Nanobody variants against ferrous iron transport protein A

The target is ferrous iron transport protein A from a Clostridiaceae bacterium: MVPLTCIKPGEECKILRVVGKDNLRSHLKDMGFVPGSSIQLICANCDNVICKLKNTRIAIDQDIARKIMV

The starting nanobody, numbered sequentially rather than by an antibody scheme: QVQLQESGGGLVQAGGSLRLSCAASGGTISDLASAWFRQAPGKAREFAAGITSRRDATDYEDSVKGRFTISRDNAKNTMYLQMNSLKPEDTAVYYCAAVEHKGIFIFDSSYEYKYWGKGTQVTVSS

Predicted complex (target, then binder):
């Protein structure tokens, strides 16, 4: 189990869980970041991650992306 | 307060190239997540390319990937869309759009973007 920020661009994996404070976890859950969902990393840099979740592109700060375990 | 102005549209033959510019004022382009959307006649506005704030993470709609390149010149406060190998189906009004940095957002949804240009017409003839 690793943070989303540790996978390589182009890789597809399943979300295992989301960690962090209740507000953040609830917001991520509402956007579809839930256990079992497939997520593909598109692009990442030092500050940002772009991923694909259910045909939408979601941009996420690195510190938030680290809370998404895959 | 942020204002966006597109330029660089026009008529071009299939296989040709154009570079669109989106000049920003009233804000700093590097602090904004930015994107190009396009709208062909009779169709919904669709995402073409986007670039995150600060550091340049980018993505593209599948039909333009490998042909279009989004970039930013922070010294000129301007975002660009380099369009190569143009096809007649690329004919559309191209809009630049931007929004203040968010920790997480739906990058390819037009509803996420607050600031919009008026659009520039790109017409690709066969």
């Amino acid at each position: 189990m690793v943070p989303l920020t540790c996978i390589k661009p182009g890789e597809e994996c399943k979300i295992l869980r989301v960690v962090g404070k209740d507000n953040l976890r609830s917001h991520l859950k509402d956007m579809g970041f839930v256990p079992g969902s497939s997520i593909q990393l598109i692009c990442a840099n030092c500050d940002n991650v772009i991923c694909k979740l259910k045909n939408t592109r979601i941009a996420i700060d690195q510190d938030i992306a680290r809370k998404i375990m895959v | 307060q942020v204002q966006l102005q597109e330029s660089g549209g026009g008529l071009v033959q299939a296989g040709g190239s154009l570079r669109l510019s989106c000049a920003a004022s009233g804000g700093t382009i590097s602090d904004l997540a930015s994107a190009w959307f396009r709208q062909a006649p009779g169709k919904a506005r669709e995402f073409a390319a986007g670039i995150t704030s600060r550091r340049d993470a980018t993505d593209y709609e599948d039909s333009v990937k490998g042909r279009f390149t989004i970039s930013r010149d922070n010294a000129k406060n301007t975002m660009y869309l380099q369009m190569n190998s143009l096809k007649p189906e690329d004919t559309a009004v191209y809009y630049c759009a931007a929004v203040e940095h968010k920790g997480i957002f739906i990058f390819d949804s037009s509803y996420e973007y607050k600031y919009w240009g008026k659009g520039t017409q790109v017409t690709v003839s066969s």

All structures and outcomes here are computational predictions, with each effect on binding computed from a modelled interface rather than measured in an experiment.

The first variant makes the replacement F107->W in the nanobody's CDR3, and it ranks worse than the starting design. F107 lies against target residues I50, R57, I58 and A59, and forms a backbone hydrogen bond with R57. Tryptophan keeps that bond and still meets I50 and R57, but loses I58 and A59. The larger ring probably cannot settle as closely against these strands.

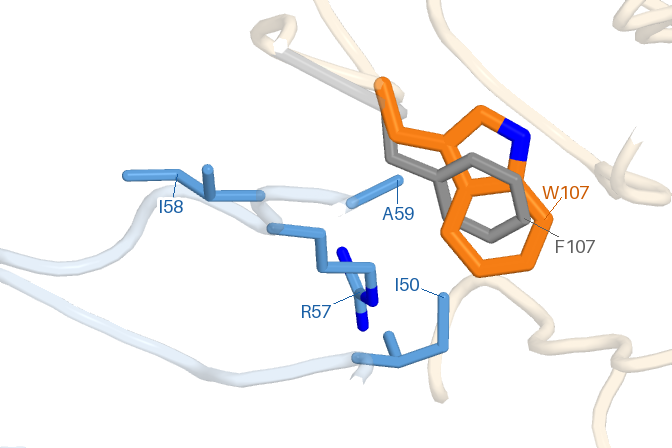
F107->W beside target I50, R57, I58 and A59, with the old side chain gray, the new one orange and the target's residues blue. Only one of the repeated predictions is pictured each time, with dashes for its possible hydrogen bonds; the text goes by what most predictions agree on, which may be fewer bonds.

Also in CDR3, I104->Y is predicted to be deleterious. The isoleucine sits in a hydrophobic patch formed by the target's M31, F33, I58 and I60. Tyrosine keeps M31 and I60, reaches L24, H27 and I64, and hydrogen-bonds to H27. Elsewhere, binder A57 picks up target C43 and binder I106 picks up target T56. Yet F33 and I58 are lost, which suggests that filling the original patch matters more than reaching new partners.

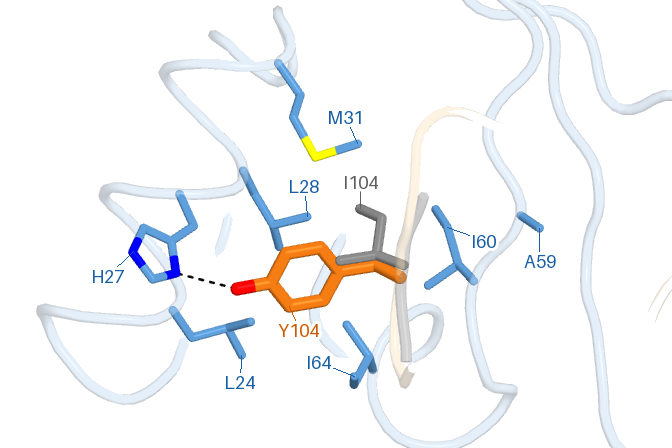
I104->Y with target L24, H27, M31, I60 and I64.

Two residues along, I106->T is predicted to be neutral. The isoleucine touches target M31, while the smaller, more polar threonine touches target T56 instead. Trading one modest contact for another seems to cost nothing, and the starting design remains the parent.

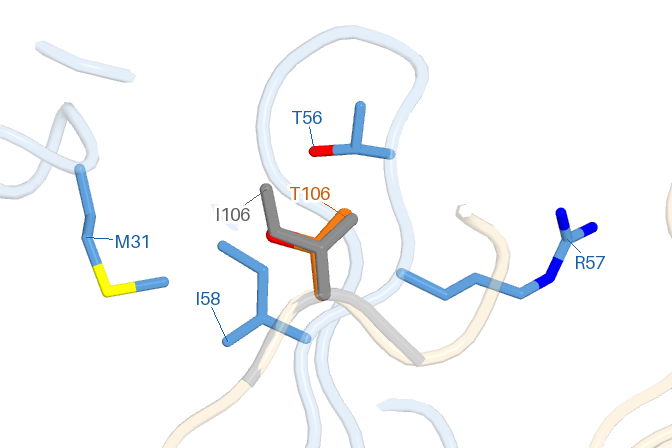
I106->T near target M31 and T56.

In CDR2, A57->L raises predicted affinity. Alanine reaches only the target's I50, whereas leucine spreads across C43, A44, N45, N48, V49 and I50. A medium-sized, branched hydrocarbon appears to fill space that the methyl group leaves empty. The gain comes even though binder T52 loses its hydrogen bond and packing with target N48, and framework F47 loses target R57. This variant becomes the parent.

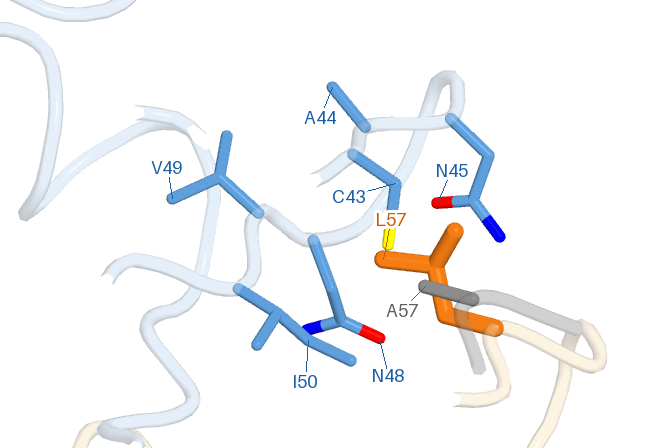
A57->L against target C43, A44, N45, N48, V49 and I50.

The CDR2 replacement D59->W ranks far worse than the new parent. The aspartate forms a salt bridge with target R57. Tryptophan lies against I42, I50 and R57, and binder T52 regains target N48, but the charge pairing is gone. Binder Y60 also loses its backbone hydrogen bond to R57, binder D62 loses its salt bridge to the same arginine, and binder F107 loses I50. The bulky ring seems to disrupt a whole polar network.

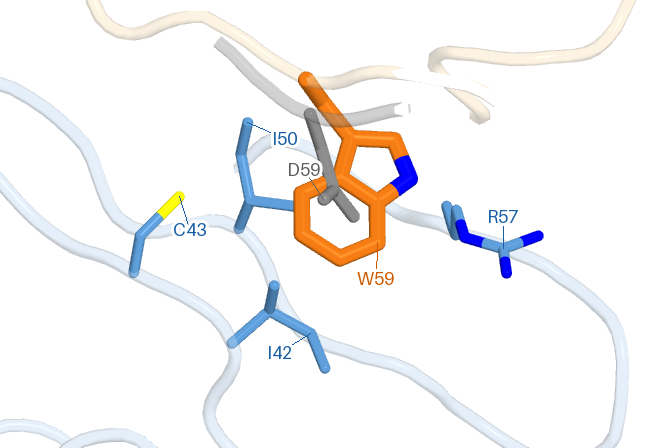
D59->W with target I42, C43, I50 and R57.

With L57->E in the nanobody, predicted affinity falls sharply. The leucine covers the target's C43, A44 and N45, along with N48, V49 and I50. The glutamate variant yields no reliable model of the complex, so its contacts cannot be read. One plausible explanation is the cost of burying a charge where a hydrocarbon fits.

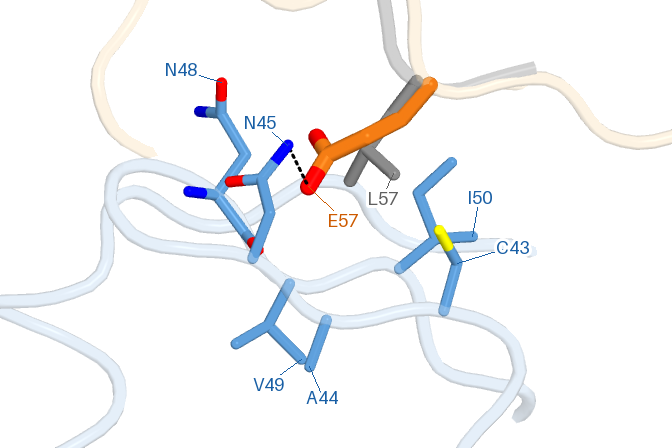
L57->E by target C43, A44, N45, N48, V49 and I50.

Back in CDR3, I104->F is predicted to be very harmful. Phenylalanine meets target H27, L28, M31, I60 and I64, and binder D59 gains target I50. Like tyrosine, though, the ring gives up F33 and I58, and it has no hydroxyl to bond with H27, which may explain the steeper drop. The patch appears to need a particular shape as well as a hydrophobic side chain.

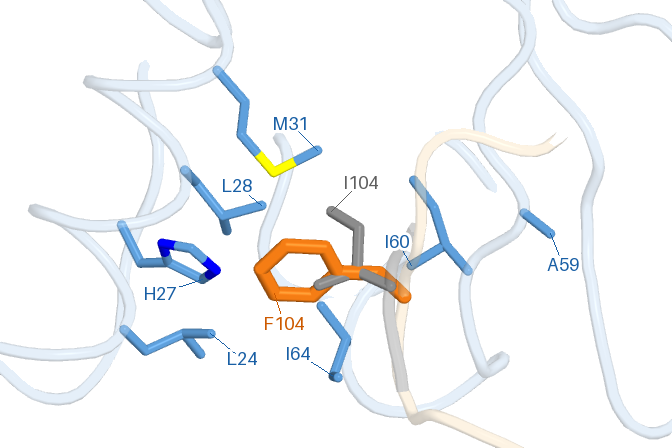
I104->F among target H27, L28, M31, I60 and I64.

T52->F, in CDR2, underperforms in silico. The parent's threonine only grazes target N48, I50 and A59. Phenylalanine makes firmer contact with N48 and A59, and the neighboring binder residue S53 gains hydrogen bonds to target N45 and N48. On paper these are all gains, so the contacts do not explain the result.

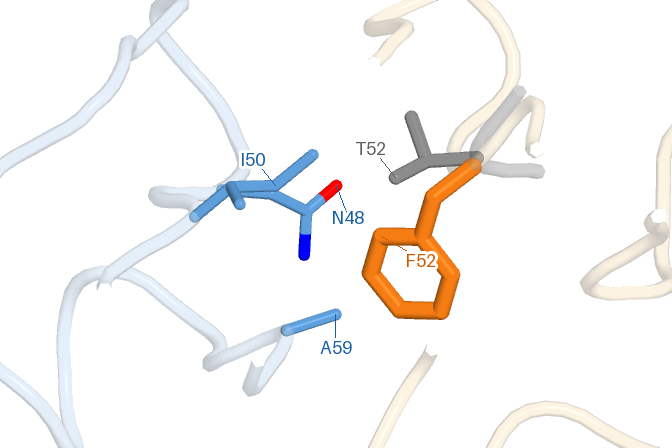
T52->F near target N48, I50 and A59.

The CDR3 replacement F105->Y is predicted to be beneficial. Both rings rest on target A59, and both residues form a backbone hydrogen bond with it. The added hydroxyl may suit a partly exposed position while leaving the ring in place, but no new contact accounts for the gain. Y105 joins L57 in the parent.

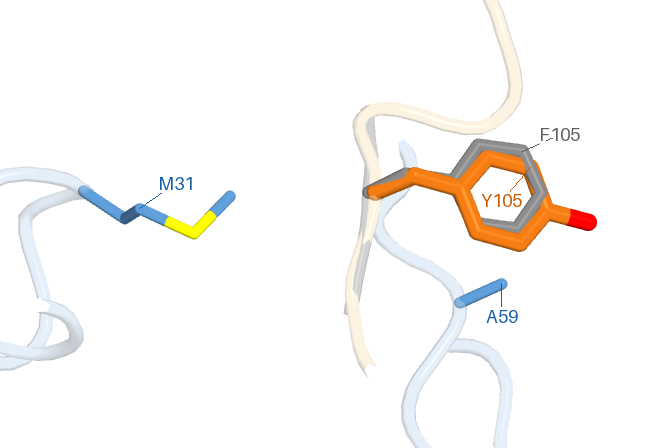
F105->Y beside target M31 and A59.

Putting a ring into CDR2 with L57->F ranks far worse. Phenylalanine retains target C43, A44, N45 and I50 but misses N48 and V49, and binder R55 loses its contact with target C46. A flat, rigid ring probably cannot follow this surface as the branched leucine does.

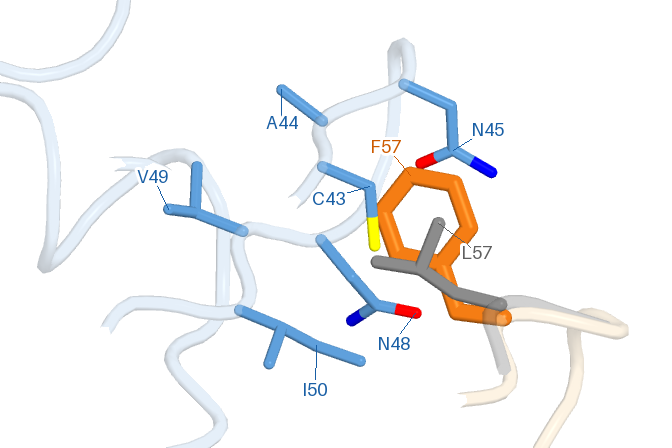
L57->F against target C43, A44, N45, N48, V49 and I50.

Predicted affinity drops steeply with I104->G in CDR3. Isoleucine's packing with target M31, F33, I58 and I60 disappears, leaving only faint contact with H27, M31, A59 and I60. Removing the side chain presumably leaves the hydrophobic patch unfilled, and glycine may loosen the loop too.

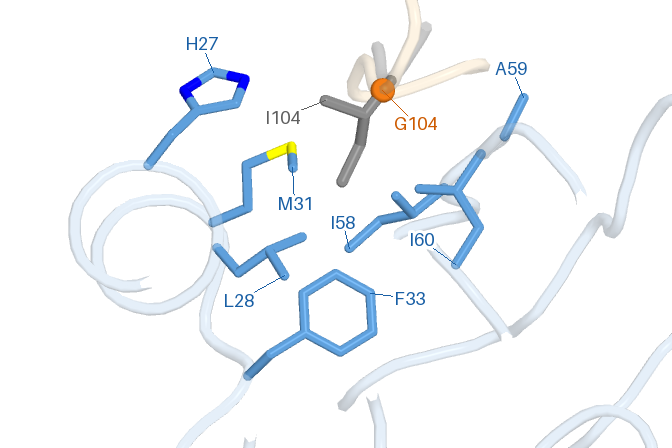
I104->G with target H27, M31, F33, I58, A59 and I60.

The nanobody replacement L57->W is predicted to be strongly deleterious. As with glutamate, the complex cannot be modelled with confidence, so there are no new contacts to compare with leucine's. Taken with the phenylalanine result, this suggests that the site between target C43 and I50 has little room for an aromatic side chain.

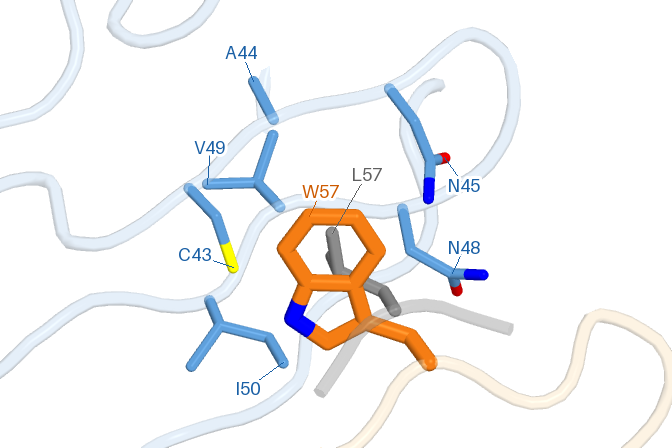
L57->W by target C43, A44, N45, N48, V49 and I50.

G103->P, in CDR3, is predicted to be harmless, though it brings no gain. Glycine forms a backbone hydrogen bond with target D61, and proline keeps it. Proline has no amide hydrogen but can still accept a bond through its carbonyl, and the loop apparently tolerates the stiffer residue. The parent keeps its glycine.

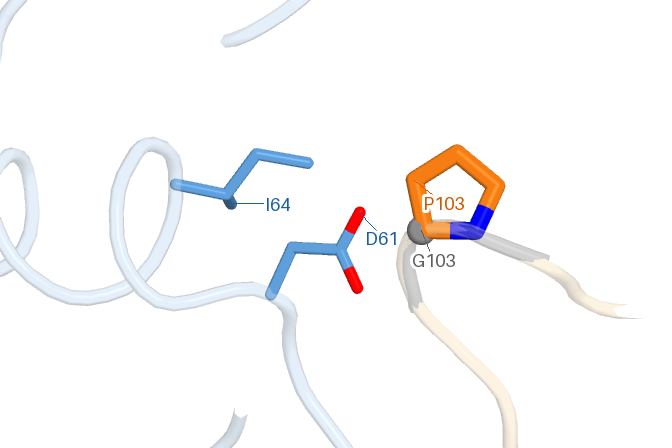
G103->P near target D61 and I64.

In CDR2, T58->N ranks about level with the parent and is not carried forward. Threonine and asparagine both merely brush target C43 and I50. Although it lies between the binder's L57 and D59, this side chain seems to contribute little to the interface.

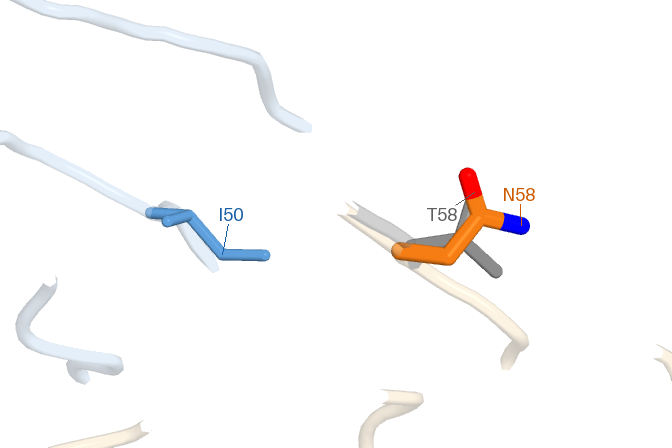
T58->N near target I50.

I104->Y returns, now on the parent carrying L57 and Y105, and it again ranks worse. Tyrosine contacts target L24, H27, L28, M31, I60 and I64 and hydrogen-bonds to H27, but once more forfeits F33 and I58. The changes elsewhere in the nanobody do not appear to alter this patch's preference for isoleucine.

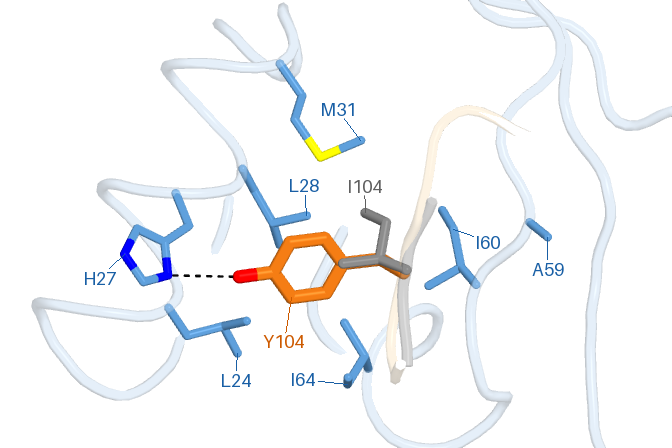
I104->Y among target L24, H27, L28, M31, I60 and I64.

The CDR2 variant D56->G outperforms the parent in silico. Aspartate and glycine alike make only marginal contact with target N45, and the differences show up in their neighbors. Binder R55 gains a backbone hydrogen bond to target D47, and binder T52 now sits against target I50. Glycine can adopt backbone angles that are costly for other residues, which may let the loop fit more closely. G56 is carried forward.

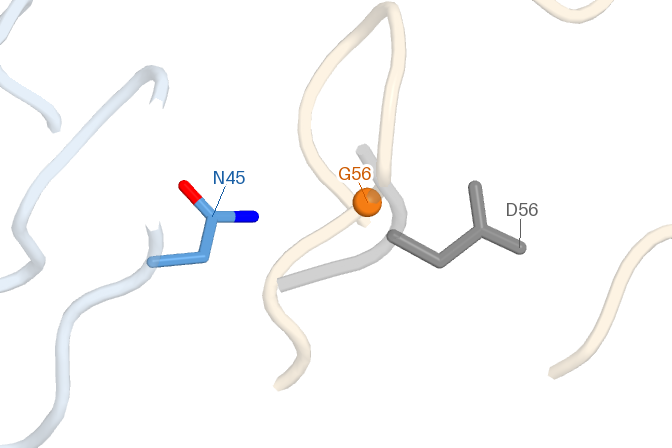
D56->G beside target N45.

On this parent, the CDR3 replacement I106->T leaves predicted affinity essentially unchanged. Either side chain only skims target M31, T56, R57 and I58. That agrees with the earlier test and suggests a peripheral position. The isoleucine stays.

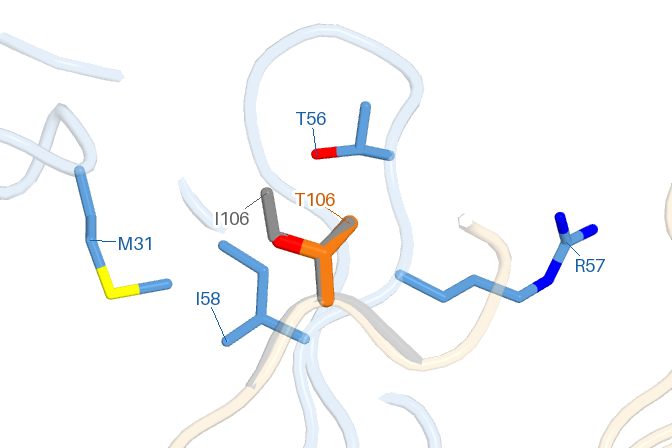
I106->T near target M31, T56, R57 and I58.

G56->N, in CDR2, is predicted to be harmful. Asparagine has the same glancing contact with target N45, but the backbone hydrogen bond between binder R55 and target D47 is lost. That bond is missing with both aspartate and neutral asparagine, so glycine's advantage more likely comes from its flexibility or small size than from simply removing a charge.

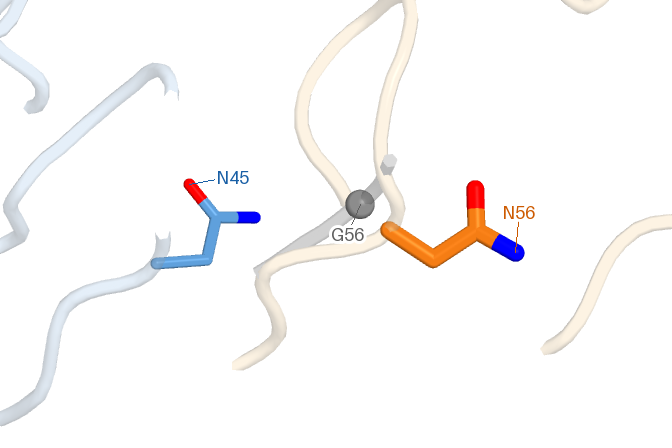
G56->N beside target N45.

In CDR3, Y105->R underperforms by a wide margin in silico. Arginine preserves the backbone hydrogen bond with target A59 but loses the side-chain packing on that residue. Phenylalanine and tyrosine both provide it, so a flat ring seems to cover this small hydrophobic spot better than a flexible, charged chain.

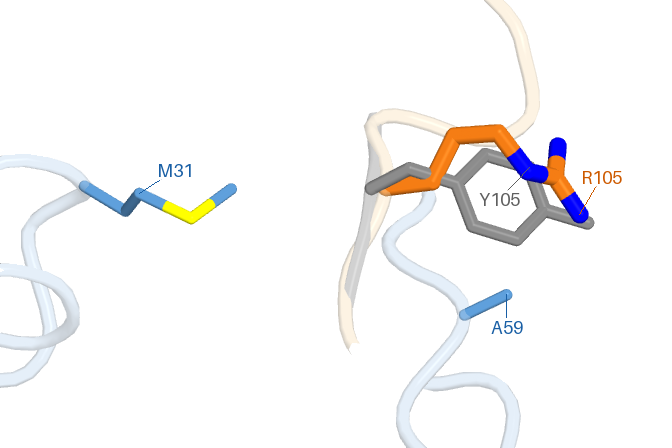
Y105->R with target M31 and A59.

The best design overall carries D56->G, A57->L and F105->Y. It ranks far better than the starting nanobody, and its interface is modelled with confidence.

Its sequence is: QVQLQESGGGLVQAGGSLRLSCAASGGTISDLASAWFRQAPGKAREFAAGITSRRGLTDYEDSVKGRFTISRDNAKNTMYLQMNSLKPEDTAVYYCAAVEHKGIYIFDSSYEYKYWGKGTQVTVSS

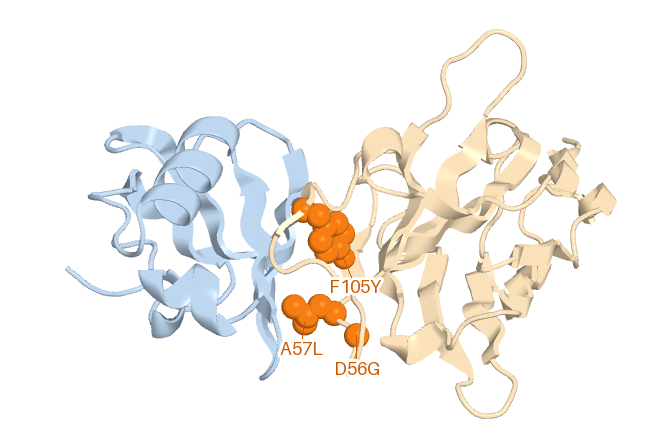
The whole final complex, with the target pale blue, the binder pale orange and the side chains that differ from the start shown as orange spheres.

The predictions favor a binder that follows the target's strand from R57 to D61 with backbone hydrogen bonds, made here by CDR3 residues 103, 105 and 107, and adds closely fitting hydrophobic side chains. Isoleucine is preferred at binder position 104, against target M31, F33, I58 and I60. Position 105 favors a ring over target A59, with tyrosine the best of those tried, and position 107 prefers phenylalanine to tryptophan. In CDR2, leucine at 57 suits the surface formed by target C43 to N45 and N48 to I50, while glycine at 56 appears to help binder R55 bond to target D47.

The models also favor acidic partners for target R57, which forms salt bridges with the binder's D59, D62 and D108, although only D59 is tested here. Binder positions 58, 103 and 106 tolerate the replacements tried. The changes to avoid are aromatic rings at 52, 57, 59 and 104, glutamate at 57, arginine at 105, glycine at 104, and aspartate or asparagine at 56. On this target, predicted binding rewards side chains that fit their sites and preserve the surrounding polar contacts more than it rewards extra bulk.